# Designing a minibinder against a TerB family protein

The target is a TerB family tellurite resistance protein from Spirochaetales.

Target sequence: MFETDDKKQLFANWLWNVANADNNIAQEEIQIINNIGLALGLKEVKYKEIKQVVIDDVEKAFLLRELFRLAISDKDFADAEKNIIAKFIKEFEIDKEIVTATEKWANSYLENEKQYYNVINNLLVS

Starting binder sequence: SVEELREAVKRLREKLKKIKPGKDAVVAIELEQVLVELAQVSPELTRKGQEALDEMFDELRKGKSAEERKEILSKYLEKMEEILEQ

Modelled complex:
Amino acid sequence: MFETDDKKQLFANWLWNVANADNNIAQEEIQIINNIGLALGLKEVKYKEIKQVVIDDVEKAFLLRELFRLAISDKDFADAEKNIIAKFIKEFEIDKEIVTATEKWANSYLENEKQYYNVINNLLVS
Amino acid sequence: SVEELREAVKRLREKLKKIKPGKDAVVAIELEQVLVELAQVSPELTRKGQEALDEMFDELRKGKSAEERKEILSKYLEKMEEILEQ
Repeated sequence: MFETDDKKQLFANWLWNVANADNNIAQEEIQIINNIGLALGLKEVKYKEIKQVVIDDVEKAFLLRELFRLAISDKDFADAEKNIIAKFIKEFEIDKEIVTATEKWANSYLENEKQYYNVINNLLVS
Repeated sequence: SVEELREAVKRLREKLKKIKPGKDAVVAIELEQVLVELAQVSPELTRKGQEALDEMFDELRKGKSAEERKEILSKYLEKMEEILEQ
């Protein structure tokens, strides 16, 4: 997957779009982006304007998963990040079943974090 | 429960047999969903499951054909079911 430099750069660009959605990039997001870039074999993980790149359905699903993973890495899923991911879904015409499964996973992860936080707060208050 | 999650993994194995090659990525995402749910029940099994999932995605990145991806998914669904059997 993502075997060409153009596909790898497309991947990096969308990660940066999500991370920079509110013009405030967390250090955890920078580390995640760099780790993904190393796994892809990128020498540099920077935003770079590229020509339109065609990716297959498996590459679309993998990139969508990584965009959600990046967006929820700070344990919150801001509207700005949701909007960038929605643009990705629309631009690449991502299969609805893939979108639904990925959204379910992201929401379940955030709900787990919320339940954990509520338990800690209840212990501190009582 | 762990038993309910093991049954969910069994359903994913059956789904993988019937799914069209362009959509097999749904199985990988749904297996991650199982791991998120496992985190509510067993931290130890979740750690083992997360290690298996990390390996699965590393192999999927290197997979080149629909047949190779399906074999990788089948391998790790089987591994996850074994982890959940205790």

All structures and binding outcomes described here are computed, and none has been measured.

## K15Y+V36I

The first candidate, K15Y+V36I, ranks far worse than the starting design, which remains the reference, or best design so far. In that design, binder K15 on helix 1 forms a salt bridge with target E97. Binder V36 on helix 2 rests against target S108 and makes a backbone hydrogen bond to target N112. The candidate cannot be placed reliably on the target, and either replacement could be responsible.

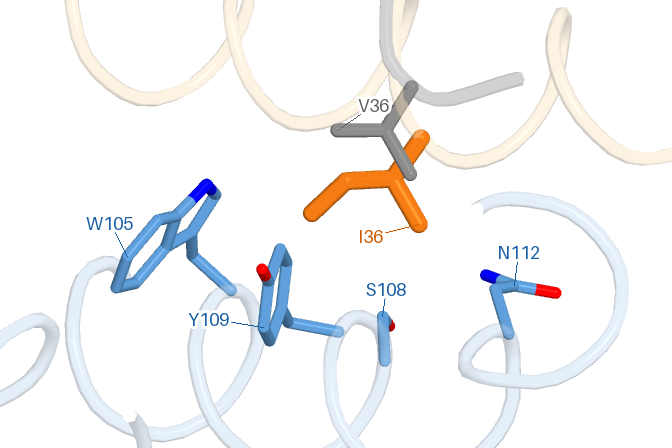
V36I is shown with the old side chain in gray, the new one in orange, and target W105, S108, Y109 and N112 in blue. Here and below, any dashes link polar atoms that lie close in one sampled model; the discussion ignores those that don't recur across predictions.

## G63A

Predicted affinity increases with G63A, which becomes the reference. This loop position only grazes target M1 as either glycine or alanine. Elsewhere, binder E32 loses its close packing against target R65 but keeps their salt bridge. The contacts do not explain the gain.

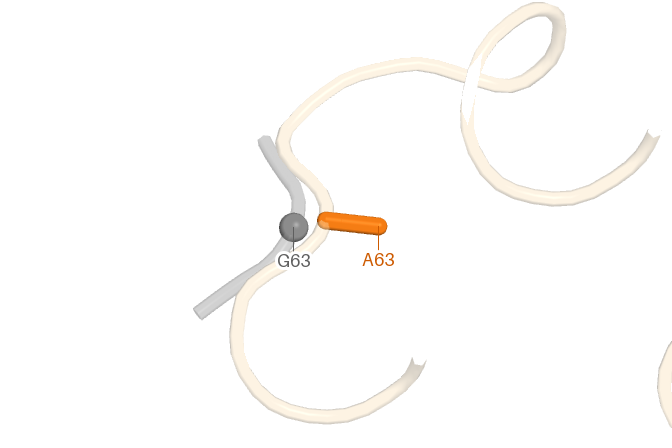
G63A is shown with no target residue near enough to draw.

## E32S

E32S is predicted to weaken binding greatly. In the reference, this helix 2 glutamate pairs with target R65 and lies against target W105. Serine is short and uncharged, so it probably gives up both interactions, and no dependable binding mode emerges in this setting.

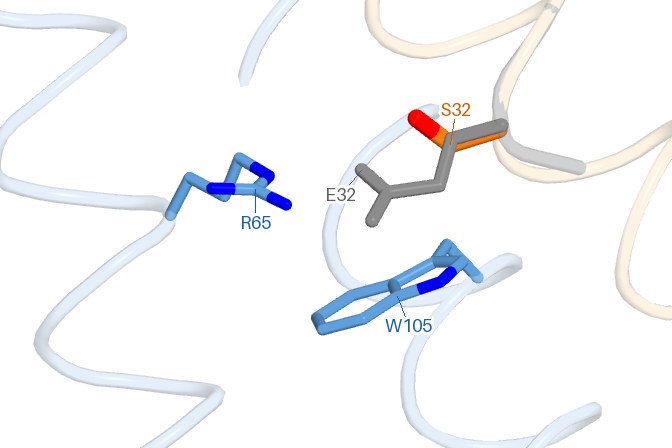
E32S is overlaid on the reference pose beside target R65 and W105.

## Q33F+F57I

The Q33F+F57I candidate is much less likely to bind, by the model. Binder Q33 lies along target K104 and hydrogen-bonds to target S108 and the backbone of target W105, while binder F57 on helix 3 presses against target R65. Phenylalanine lacks glutamine's polar amide, and isoleucine lacks a flat ring. The candidate's placement is uncertain, and the two effects cannot be separated.

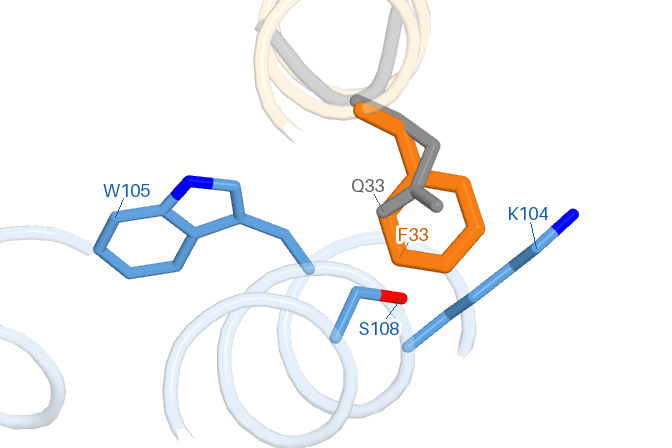
Q33F is overlaid on the reference pose near target K104, W105 and S108.

## F57Y

F57Y ranks far worse than the reference. Tyrosine adds only a hydroxyl to the ring that meets target R65, yet the model no longer settles on a complex. The site may lack room or a hydrogen-bond partner for that group.

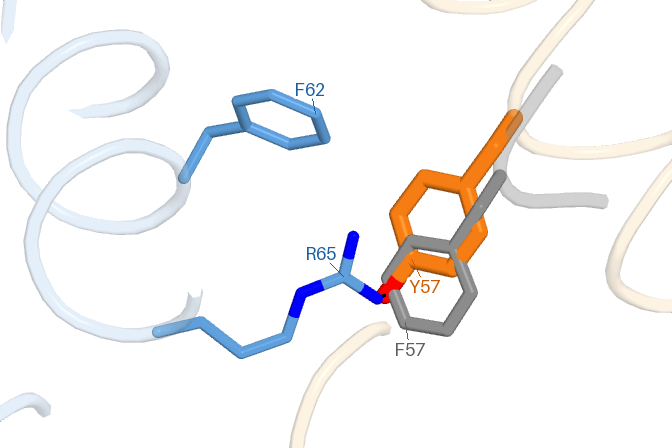
F57Y appears with target F62 and R65.

## R69V

With R69V, predicted affinity decreases sharply. The arginine extends from binder helix 4 to target V58, and the valine candidate has no reliable placement. Arginine's long hydrocarbon stem can supply nonpolar contact, and valine may be too short to do so.

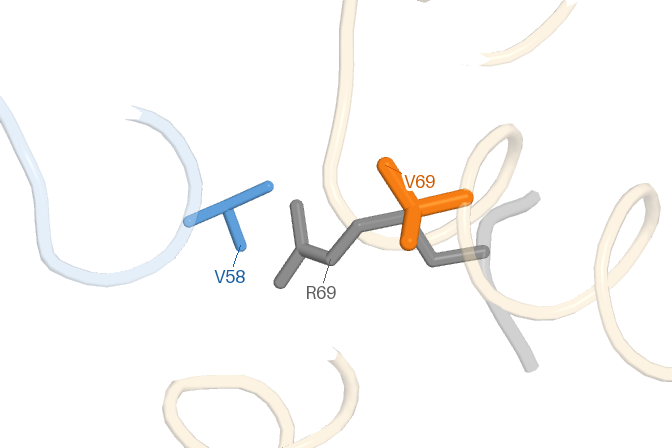
R69V appears beside target V58.

## K15Y+V36I with G63A present

Applied to the reference carrying G63A, K15Y+V36I again ranks far worse. The reference has binder K15 paired with target E97 and binder V36 against target S108, whereas the candidate yields no trustworthy complex. The loop alanine does not rescue this pair.

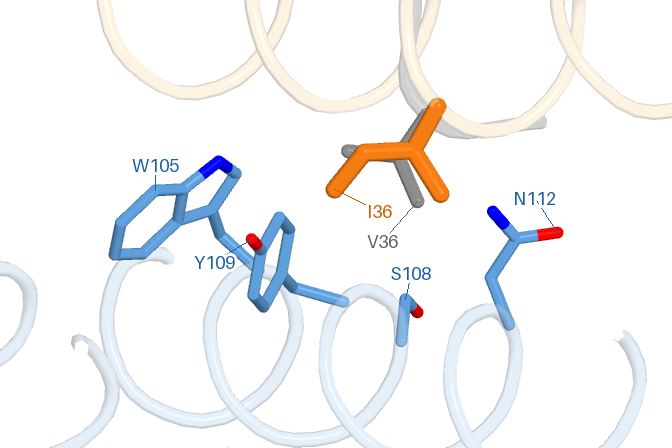
V36I is shown among target W105, S108, Y109 and N112.

## K15L

The K15L candidate is expected to be a much weaker binder. Leucine cannot form the salt bridge with target E97, and the binding mode becomes uncertain. This single replacement suggests that the positive charge matters. Its loss could also explain K15Y+V36I, although the effect of V36I alone remains unknown.

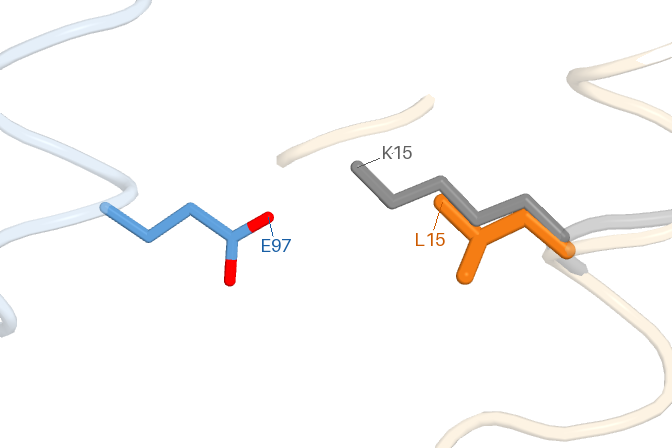
K15L is overlaid on the reference pose next to target E97.

## R61L

R61L is predicted to strengthen binding and joins G63A in the reference. The arginine on helix 3 lies against target M1, with a hydrogen bond between their backbones. Leucine keeps that bond, which needs no particular side chain, and settles against target A39, L40 and F62. This nonpolar patch plausibly suits leucine better than a charged residue.

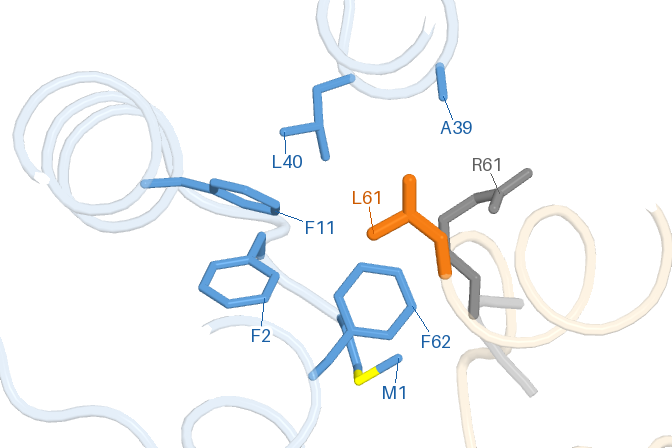
R61L is shown with target M1, F2, F11, A39, L40 and F62.

## A39G

Predicted affinity is essentially unchanged by binder A39G, which is not kept. The helix 2 alanine only brushes target N112, and glycine makes no lasting contact. Binder Q40 gains packing against that asparagine, with no evident net benefit.

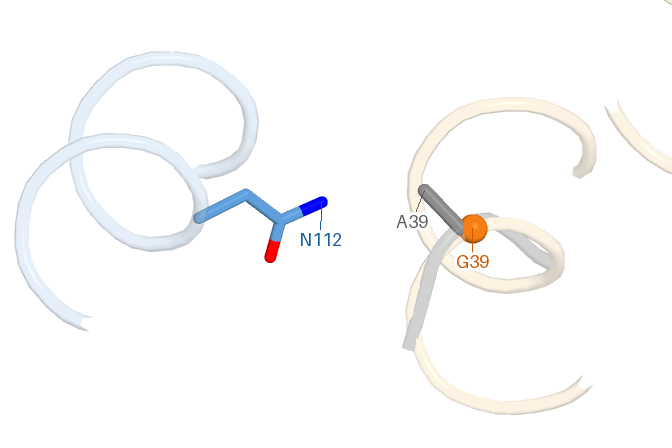
Binder A39G appears beside target N112.

## D24F

D24F ranks far worse. The helix 2 aspartate lightly touches target V58, while the larger phenylalanine finds no steady partner. Binder K23 gains a salt bridge with target E97, and binder L61 loses its contact with target L40. These shifts do not clearly account for so large a drop.

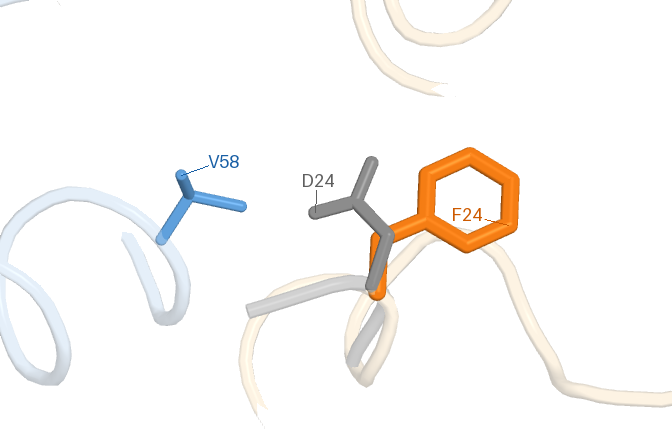
D24F is shown near target V58.

## R69M

R69M is predicted to weaken binding. Methionine still reaches target V58, and the penalty is milder than the earlier one for valine. Length therefore seems useful but insufficient, and arginine's charged end may contribute something the contacts do not reveal.

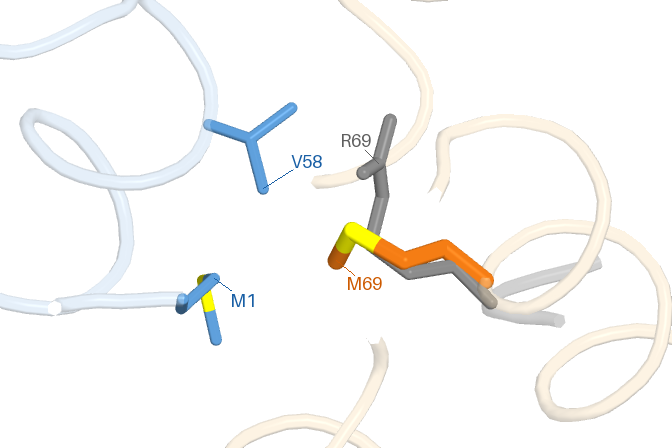
R69M appears with target M1 and V58.

## K64E

The K64E candidate ranks about level with the reference, which stays in place. Neither residue at this loop position holds a contact with the target, which probably explains why reversing the charge matters so little.

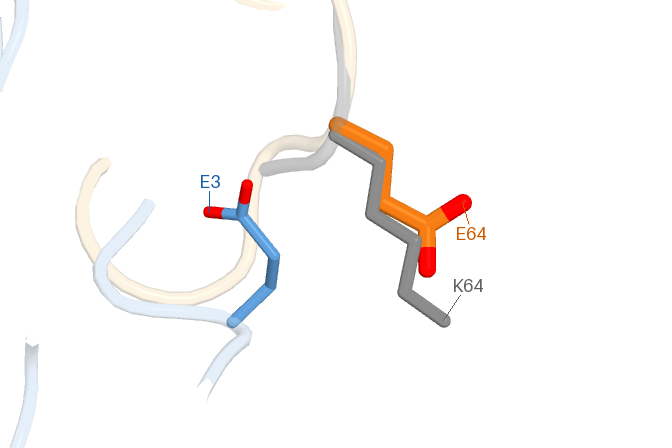
K64E is shown with target E3.

## V2M+Q40P

V2M+Q40P ranks better, and both replacements enter the reference. Binder position 2 has no steady target contact before or after. Proline at position 40 gives up glutamine's hydrogen bond to target N112 and merely skims that residue. Meanwhile, binder V36 gains contact with target W105, binder V26 loses its packing against target I98, and binder L61 loses target L40. Proline may adjust how helix 2 sits, but neither replacement can be credited individually.

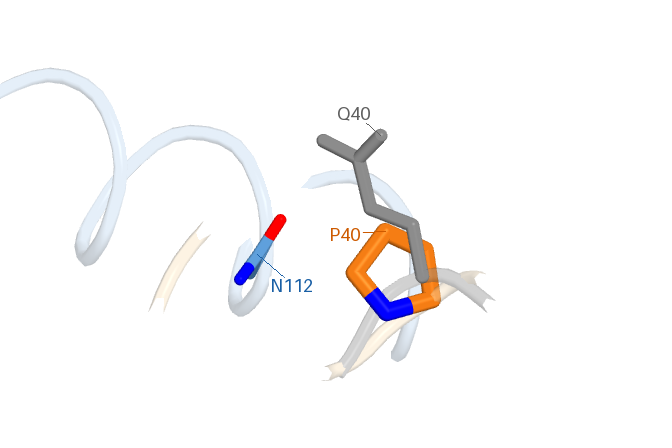
Q40P appears next to target N112.

## E32S+L53I

Predicted affinity holds about steady with E32S+L53I, and the pair is not carried forward. Serine only grazes target R65 and W105, losing glutamate's salt bridge and packing. On binder helix 3, I53 lightly touches target R65 where leucine had no steady contact, and F57 gains packing against target F62.

E32S alone was very costly earlier, so its effect depends on context. L53I may compensate, but so may the replacements adopted in between.

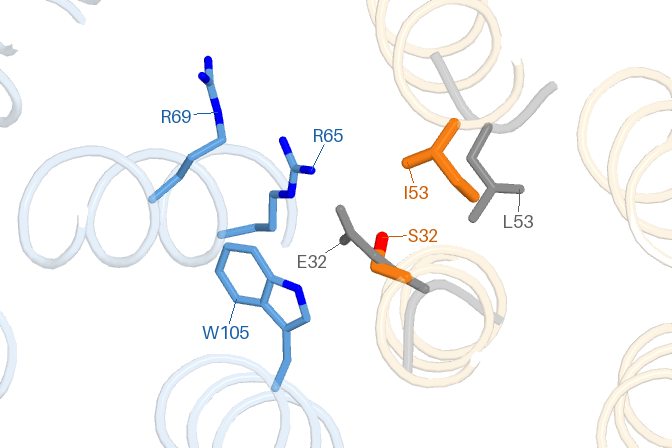
E32S+L53I is shown with target R65, R69 and W105.

## E32I

By the model, E32I makes the design far less likely to bind. Isoleucine cannot replace the salt bridge to target R65, and no convincing complex forms. Nonpolar bulk near target W105 appears to be a poor substitute for glutamate. Because E32S+L53I is tolerated in this same reference, isoleucine's branched shape may matter as well as the lost charge.

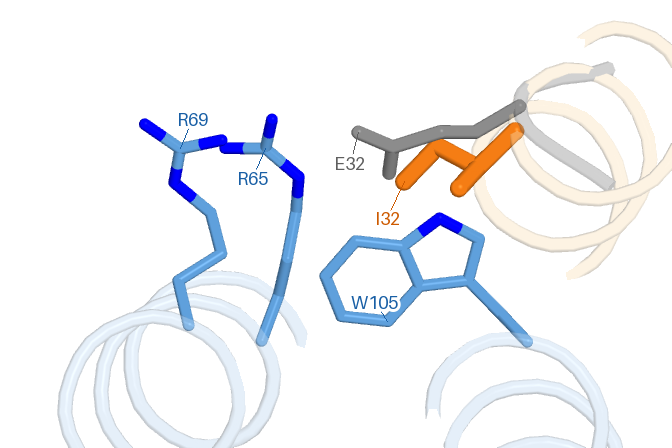
E32I is overlaid on the reference pose beside target R65, R69 and W105.

## A39G with V2M+Q40P present

Binder A39G, now next to a proline, again ranks about the same and is left out. Its faint contact with target N112 disappears, while binder P40 comes to rest against that residue. The alanine methyl seems dispensable in both settings.

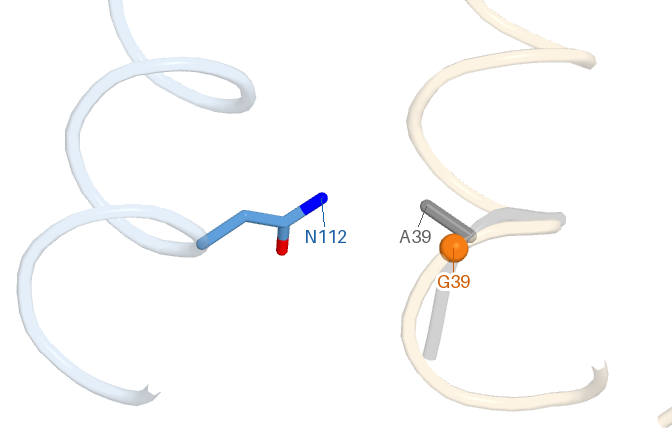
Binder A39G is shown near target N112.

## V26A

Predicted affinity decreases with V26A, so the reference keeps valine. This helix 2 residue lies against target E97, whereas alanine only brushes target I98. The smaller side chain probably leaves this part of the interface underfilled.

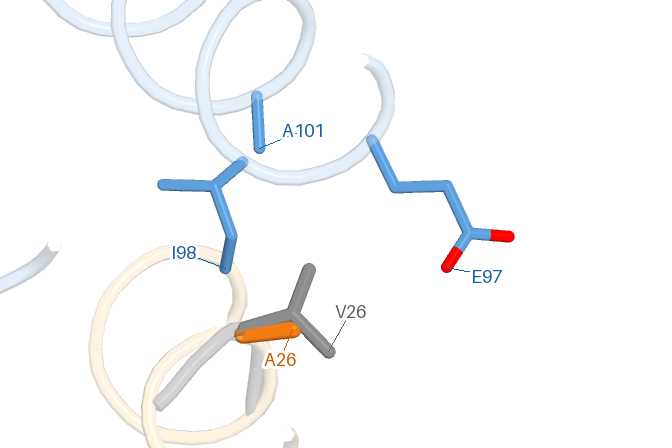
V26A appears with target E97, I98 and A101.

## V2M+Q40P+R61L+G63A

The best design overall carries V2M+Q40P+R61L+G63A. It ranks far better than the starting design, and its interface is predicted with confidence.

Final binder sequence: SMEELREAVKRLREKLKKIKPGKDAVVAIELEQVLVELAPVSPELTRKGQEALDEMFDELLKAKSAEERKEILSKYLEKMEEILEQ

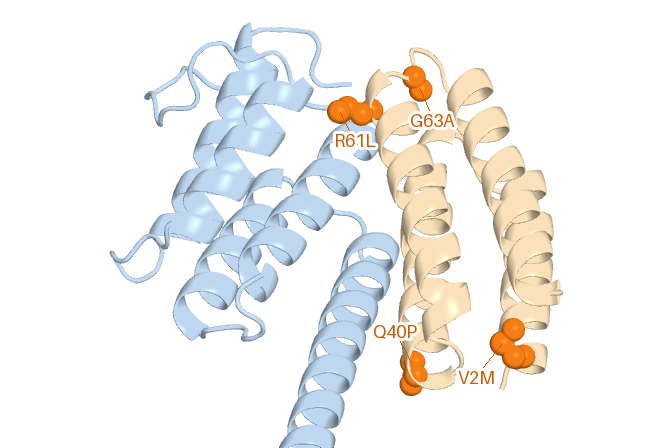
The whole final complex is shown with the target in pale blue, the binder in pale orange, and side chains that differ from the start as orange spheres.

## What the target wants from a binder

The predictions favor charges that complement the target's. Binder K15 pairs with target E97, binder K23 with target D95 and E97, and binder E32 with target R65.

Helix 2 carries much of the modelled interface. Binder V26, I29 and V36 supply nonpolar contact with target E97, A101 and the W105 and S108 pair, respectively. The amide of binder Q33 supplies hydrogen bonds, though it is never replaced alone.

Beyond that helix, the predictions favor phenylalanine at binder position 57 against target R65, leucine at 61 against target A39 and F62, and a long arginine at 69 reaching target V58. They also favor G63A and the V2M+Q40P pair, for less clear reasons.

In the binder, the predictions argue against removing the charge at 15, placing phenylalanine at 24, shrinking 26, adding a hydroxyl at 57, or exchanging arginine at 69 for a nonpolar residue. Glutamate is the safest choice at 32, since its loss is tolerated in only one combination.